Side-chain replacements in a minibinder designed against a DUF3467 domain-containing protein

The target was a DUF3467 domain-containing protein, or possibly one domain of it.

Target sequence: MDTPPPEIQIEIDEPTAKGLYTNLALISHSETEFVLDFTFLQPQPRKAKVHTRIITSPVHAKRFLWALQDNLRKFETRFGEIQAGRPPQEGSKPVDFYQ

Starting minibinder: QYEYEYEIDDDDDYVIYIYVEVDKLDDDDEYYFRLYAYFKKPKGKDDKYPDYYIFLFLDIKVDEDDVEDIIEMLIELIKDYLKSLR

Predicted starting complex, target first:
Amino acid sequence: MDTPPPEIQIEIDEPTAKGLYTNLALISHSETEFVLDFTFLQPQPRKAKVHTRIITSPVHAKRFLWALQDNLRKFETRFGEIQAGRPPQEGSKPVDFYQ
Amino acid sequence: QYEYEYEIDDDDDYVIYIYVEVDKLDDDDEYYFRLYAYFKKPKGKDDKYPDYYIFLFLDIKVDEDDVEDIIEMLIELIKDYLKSLR
Repeated sequence: MDTPPPEIQIEIDEPTAKGLYTNLALISHSETEFVLDFTFLQPQPRKAKVHTRIITSPVHAKRFLWALQDNLRKFETRFGEIQAGRPPQEGSKPVDFYQ
Repeated sequence: QYEYEYEIDDDDDYVIYIYVEVDKLDDDDEYYFRLYAYFKKPKGKDDKYPDYYIFLFLDIKVDEDDVEDIIEMLIELIKDYLKSLR
């Protein structure tokens, strides 16, 4: 007879539950952190404003990527391929700009 | 499909290169933007600036006439973003 798993309670306040729509992400990193900025770009005015900044570890960023990829595969199995244009390619980055 | 390469000089100590690729989806007026922003040190290889890769993906539908305005907005965003990291 299995015991029930430990309970984890997840709470969310009202402002966070409303969510934020985003159409642009800026992703960068240092040796110790990944920074994910989620933004909504507006044609007017001329600026996009960062709505939220997520700071996480490199290990967690990698785990997030795995979870997102798995969810995208499941979505496409049920609803068809997402048309997102051409995937990113390593050959696109300029060599002289590496640091 | 369109390709833009843009050099941004934040000040005398710093050069940023931005590569913008814009793909037109089918015959619609929909465009997909892919941005790469890289840092180039103005002097030497290991001076005072950190090494960063910045990837930007934009999910927006724009008319062909608006593409250059969107690129200008993205450049301004990247400048502000880099200042926030320093």

All structures and effects on binding were computed with a model, and none was measured.

1. The first variant combined Q1K at the binder's N-terminus, Y38W in strand 3 and E76Q in the helix, and was predicted to be neutral. Neither it nor the starting design could be placed reliably on the target, so the added positive charge and larger ring could not be judged through contacts. The starting design remained the incumbent.

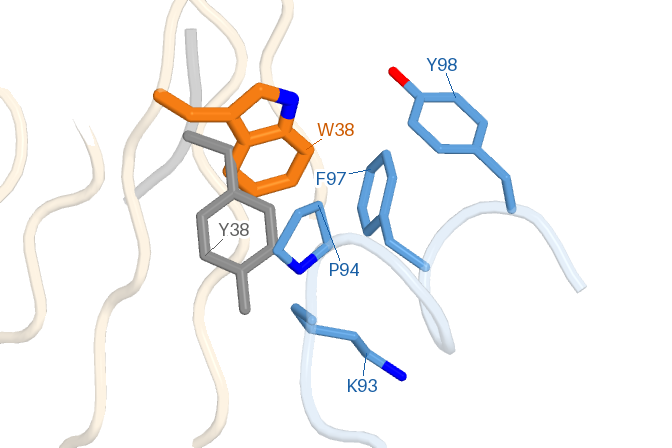
Y38W is shown with target Lys93, Pro94, Phe97 and Tyr98, with the old side chain gray, the new one orange and the target's residues blue. Here and below, any dashes link polar atoms that lie close in one sampled model; the description keeps to bonds found in a majority of the models.

2. With Y52H and L56A, both in strand 4, the modelled interface improved. A defined binding mode emerged, in which Ala56 packed against target Leu26 and His52 grazed target His29. A methyl group may have let the binder's strand approach the target's more closely than leucine allowed, although neither replacement was tested alone. This variant became the incumbent.

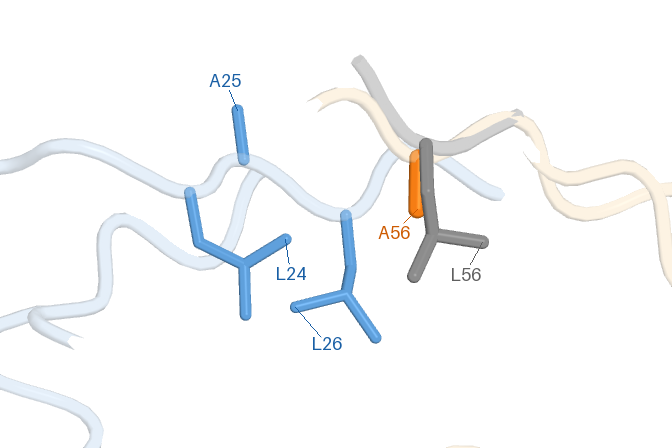
L56A is shown beside target Leu24, Ala25 and Leu26.

3. Y17E in strand 2, with I54V and D59A in strand 4, left predicted binding about the same. Position 17 made no lasting contact in either form, and Val54, like isoleucine, only brushed the target's strand. Ala59 lacked the backbone hydrogen bond to target Asn23. Binder Phe57 also lost its bond to target Ala25, while Tyr38 and Ala56 lost their packing. The contacts did not explain why these losses cost so little, and the incumbent was retained.

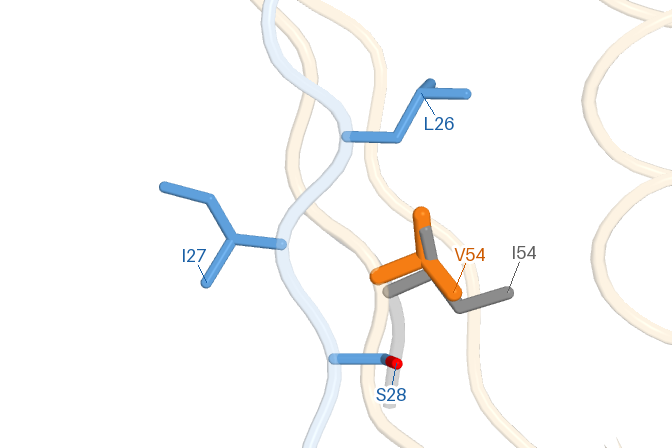
I54V is shown against target Leu26, Ile27 and Ser28.

4. E5A in strand 1, D23N in strand 2, and I54H and D59N in strand 4 were together predicted to impair binding, and no reliable placement remained. In the incumbent, Glu5 had grazed target Asp96, Asp23 had grazed target Arg86, and Asp59 had bonded to the backbone of target Asn23. Removing three acids or putting a polar ring at position 54 could have been responsible. The variant was discarded.

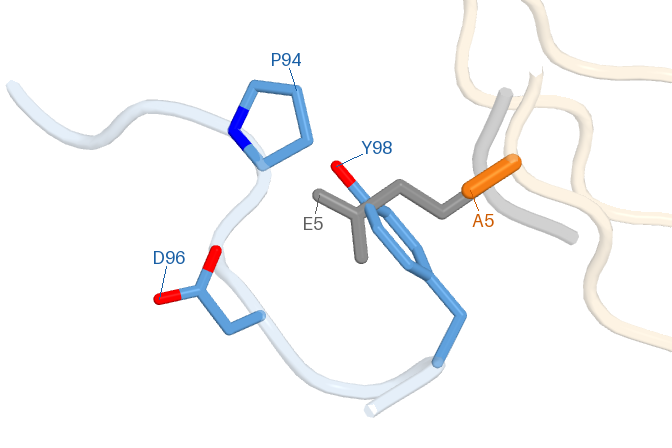
E5A is shown near target Pro94, Asp96 and Tyr98.

5. The pair E21W in strand 2 and F55W in strand 4 was predicted to be neutral and was not adopted. Trp21 gave up the glutamate's salt bridge with target Arg86. Trp55 packed on target Pro88 as phenylalanine had, but without the backbone hydrogen bond to target Ile27, and binder Tyr38 left target Pro94. The larger rings offered no evident advantage, and the salt bridge appeared dispensable.

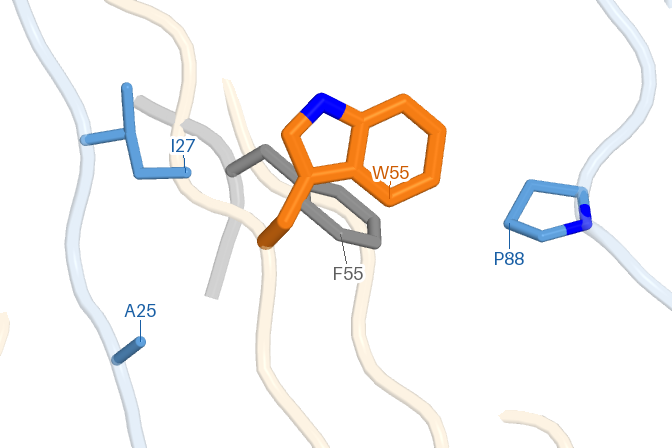
F55W is shown with target Ala25, Ile27 and Pro88.

6. When R34N and Y38V in strand 3 were combined with I78W in the helix, the modelled interface deteriorated and the binder's position became uncertain. Arg34 had packed on target Arg86 and hydrogen-bonded to its backbone despite their like charges, while Tyr38 had packed on target Pro94. Shorter side chains may have failed to reach this loop, or tryptophan may have crowded a site where Ile78 lightly met target Leu26. The incumbent stood.

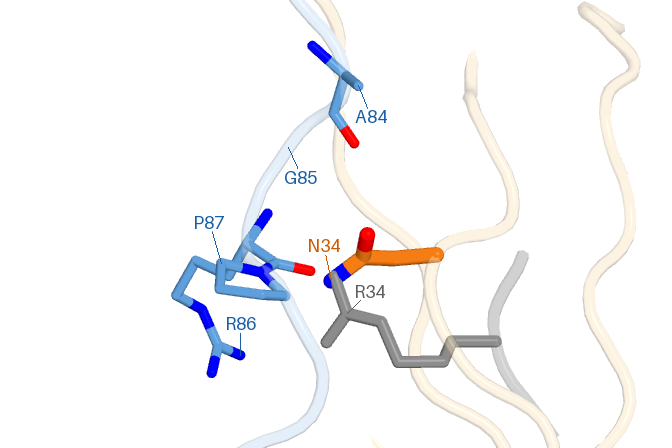
R34N is shown near target Gly85, Arg86 and Pro87, with the variant laid onto the earlier design's pose.

7. Introducing E5F in strand 1 and I54F in strand 4 made no appreciable difference to predicted binding. Phe5 exchanged a marginal contact with target Asp96 for packing on target Pro94, whereas Phe54 still only skimmed target Ile27 and Ser28. Binder Ala56 and Leu77 lost their packing on target Leu26 and Ala48, respectively, which may have offset the gain. Neither replacement was kept.

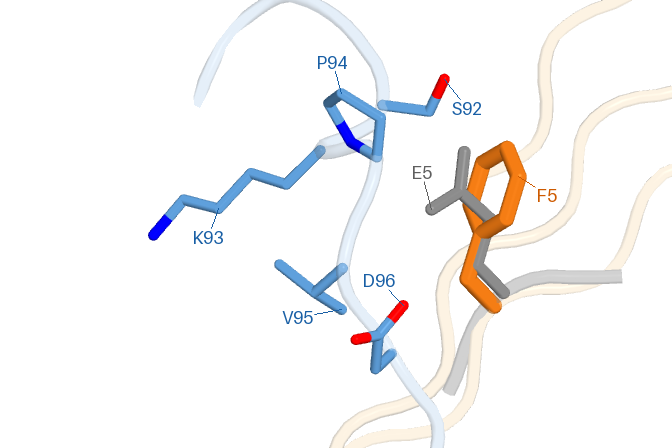
E5F is shown beside the target segment from Ser92 to Asp96.

8. Y17W and E21L in strand 2, together with R34K in strand 3, were predicted to be neutral. Trp17 just reached target Phe97, but Leu21 and Lys34 made none of their predecessors' contacts with target Arg86, and binder Ala56 no longer packed on target Leu26. Holding the target's Arg86 thus seemed unnecessary in this background. The incumbent was unchanged.

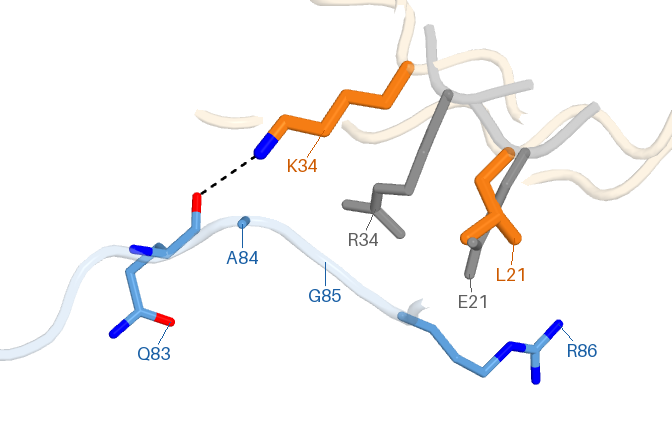
R34K and E21L are shown near target Gln83 to Arg86, with the old binder laid onto the new pose.

9. R34K, now accompanied by D23E in strand 2 and L74Y in the helix, was expected to hurt binding, and the variant had no dependable binding mode. Leu74 had packed against target Leu24 and Leu41, a hydrophobic site that might not accommodate a larger ring with a hydroxyl group. Since Lys34 had been tolerated before and Asp23 only grazed target Arg86, L74Y was the likeliest cause, though not an isolated one. All three were dropped.

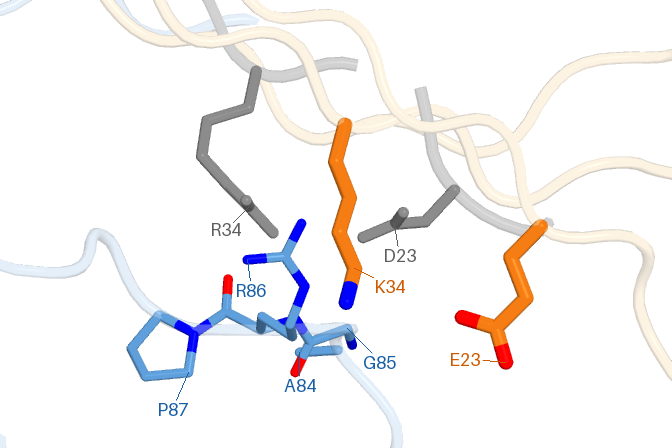
R34K and D23E are shown near target Ala84 to Pro87, with the variant laid onto the earlier design's pose.

10. Y36F in strand 3, with F55N and F57V in strand 4, was predicted to improve binding. Phe36 kept the tyrosine's packing on target Pro88 but not on Pro94. Asn55 and Val57 gave up packing on target Pro88 and Ala25 while preserving the backbone hydrogen bonds to target Ile27 and Ala25. Binder Glu72 also gained a salt bridge with target Arg46. Strand pairing apparently needed neither aromatic ring, and smaller side chains may have eased the fit. The variant became the incumbent.

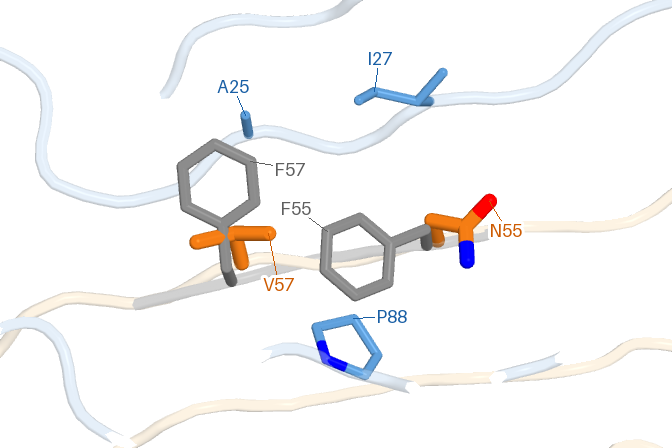
F57V and F55N are shown with target Ala25, Ile27 and Pro88.

11. The modelled interface deteriorated sharply with E3Y in strand 1, Y17F and Y19G in strand 2, and V62E in the loop before the helix, and no reliable placement survived. Tyr17 had packed on target Phe97, while Glu3 and Val62 had lightly touched target Arg86 and Pro43. Tyr19 had no stable contact, but glycine can destabilize a sheet, and a charge at position 62 might suit the nonpolar proline poorly. The variant was set aside with the cause unresolved.

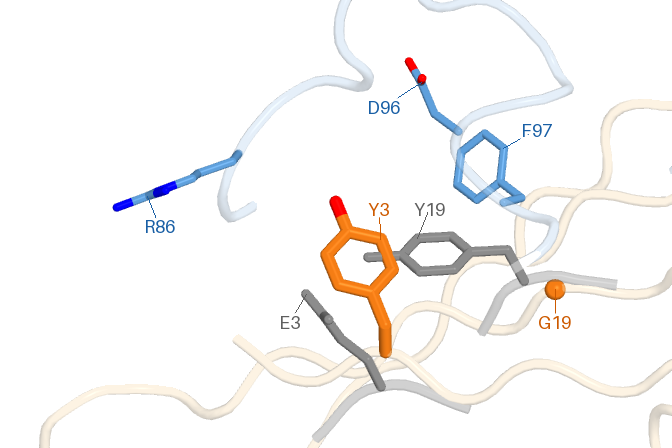
E3Y and Y19G are shown with target Arg86, Asp96 and Phe97.

12. E5Y in strand 1, with A56D and D59E in strand 4, was predicted to be strongly deleterious. The binder could no longer be positioned with confidence. Glu5 had only grazed target Phe97, and Asp59 had bonded to target Asn23 through its backbone. Ala56, however, had packed on target Leu26, so burying a carboxylate against that leucine was the most plausible explanation. The incumbent was kept.

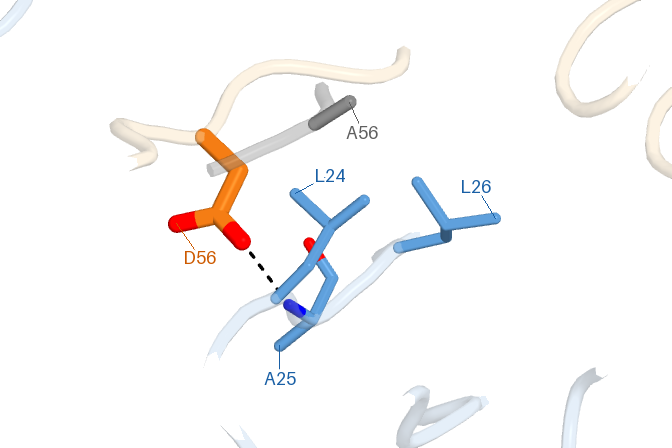
A56D is shown beside target Leu24, Ala25 and Leu26.

13. G44S in a loop, I54V in strand 4, and D66Y and Y81K in the helix were predicted to improve binding greatly. Tyr66 packed on target Pro43 and Gln44, where aspartate had made no steady contact. Lys81 traded the tyrosine's packing on target Leu26, Ser28 and Asp37, and its hydrogen bonds to target Ser28 and Val35, for a salt bridge with target Asp37, despite the nearby positive Arg53. Ser44 remained out of contact and Val54 marginal, so the helix replacements probably mattered most. Elsewhere, binder Asp23 paired with target Arg86, Pro50 met target Phe97, and Val62 succeeded Ile60 on target Pro43. All four replacements entered the incumbent.

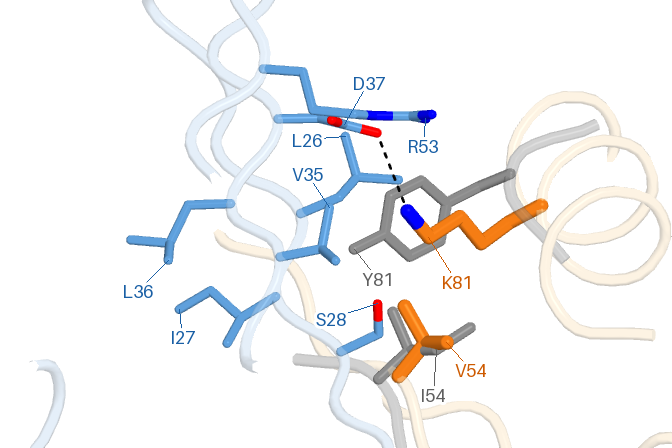
Y81K and I54V are shown with target Leu26, Ile27, Ser28, Val35, Asp37 and Arg53.

14. K40M in strand 3, with E72M and L85F in the helix, was predicted to be beneficial. Met40 packed on target Phe97 as lysine had, perhaps suiting the ring better without a charge. Met72 surrendered the salt bridge to target Arg46, and Phe85 lost a faint contact with target Ser28. The gain may have been indirect, since binder Lys48 formed a backbone hydrogen bond with target Tyr98 and Val54 settled on target Leu26. This variant took over as the incumbent.

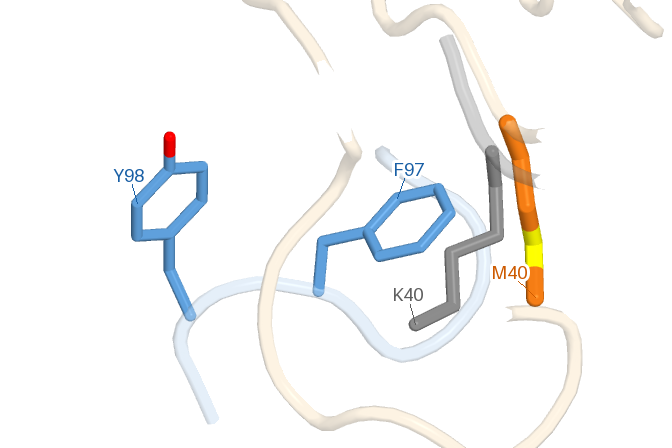
K40M is shown beside target Phe97 and Tyr98.

15. E3Y in strand 1, Y19Q in strand 2 and R34L in strand 3 were expected to hurt binding severely. Position 3 made no steady contact before or after. Gln19 packed on target Pro94 and Phe97, whereas tyrosine had met target Ser92. Leu34 lost the arginine's hydrogen bond to the backbone of target Arg86 and its packing on target Pro88. Binder Tyr38 lost target Phe97 and Tyr98, and Met40 lost Phe97 too. Given the earlier tolerance of Lys34, this wider disturbance of the target's tail seemed the better explanation. The incumbent stayed.

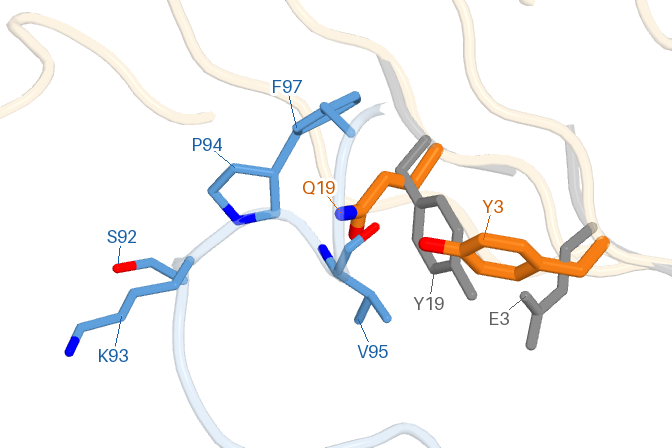
Y19Q and E3Y are shown with target Ser92 to Val95 and Phe97.

16. Y38N in strand 3, I60M in strand 4 and I70V in the helix were predicted to impair binding markedly. Asn38 retained none of the tyrosine's packing on target Pro94, Phe97 and Tyr98. Met60 turned light contacts with target Leu41 and Pro43 into packing, but the shorter Val70 withdrew from Pro43. Binder Phe36, Met40 and Lys48 also lost contacts along the target's tail, which new ones from Gln1 to target Arg86 and Tyr17 to target Tyr98 apparently could not offset. Loss of the ring at position 38 was a likely contributor, and the variant was discarded.

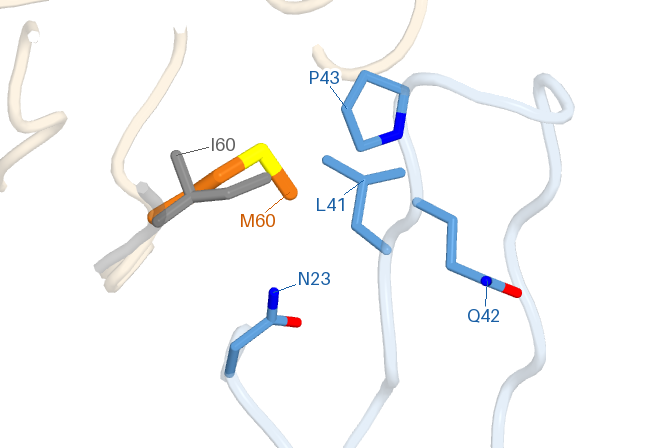
I60M is shown with target Asn23, Leu41, Gln42 and Pro43.

Variant 14 was the best design overall, with a confidently modelled interface and far better predicted binding than the start. It carried Y36F, K40M, G44S, Y52H, I54V, F55N, L56A, F57V, D66Y, E72M, Y81K and L85F.

Final minibinder: QYEYEYEIDDDDDYVIYIYVEVDKLDDDDEYYFRLFAYFMKPKSKDDKYPDHYVNAVLDIKVDEDYVEDIIMMLIELIKDKLKSFR

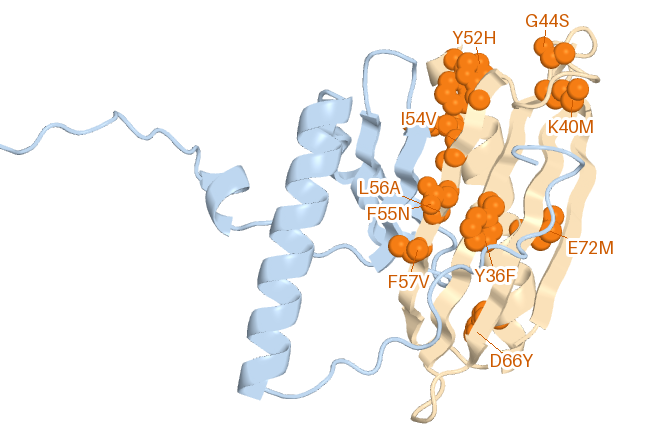
The whole final complex is shown with the target pale blue, the binder pale orange and the side chains that differ from the start as orange spheres.

Although replacements were only tested in groups, the predictions favored three features. The first was a binder strand pairing through backbone bonds from positions 55, 57 and 59 to target Ile27, Ala25 and Asn23. Compact side chains suited 55 and 57, with small nonpolar Val54 and Ala56 against target Leu26 and Leu58 against target Leu24 and Leu41.

The second was a largely hydrophobic helix face. Binder Tyr66, Ile70 and Met73 covered target Pro43, Leu74 met target Leu24, and Leu77 met target Ala48, while Lys81 supplied a positive charge for target Asp37.

The third was a surface for the target's tail. Binder Phe36 held target Pro88, and Tyr38, Met40, Tyr49 and Pro50 gathered target Pro94, Phe97 and Tyr98, supported by hydrogen bonds from Arg34 and Lys48.

The predictions argued for avoiding a charge at position 56, a bulky polar ring at 74, small side chains at 38, and the combination of tyrosine at 3 with loss of Tyr19. Salt bridges to target Arg46 and Arg86 appeared expendable.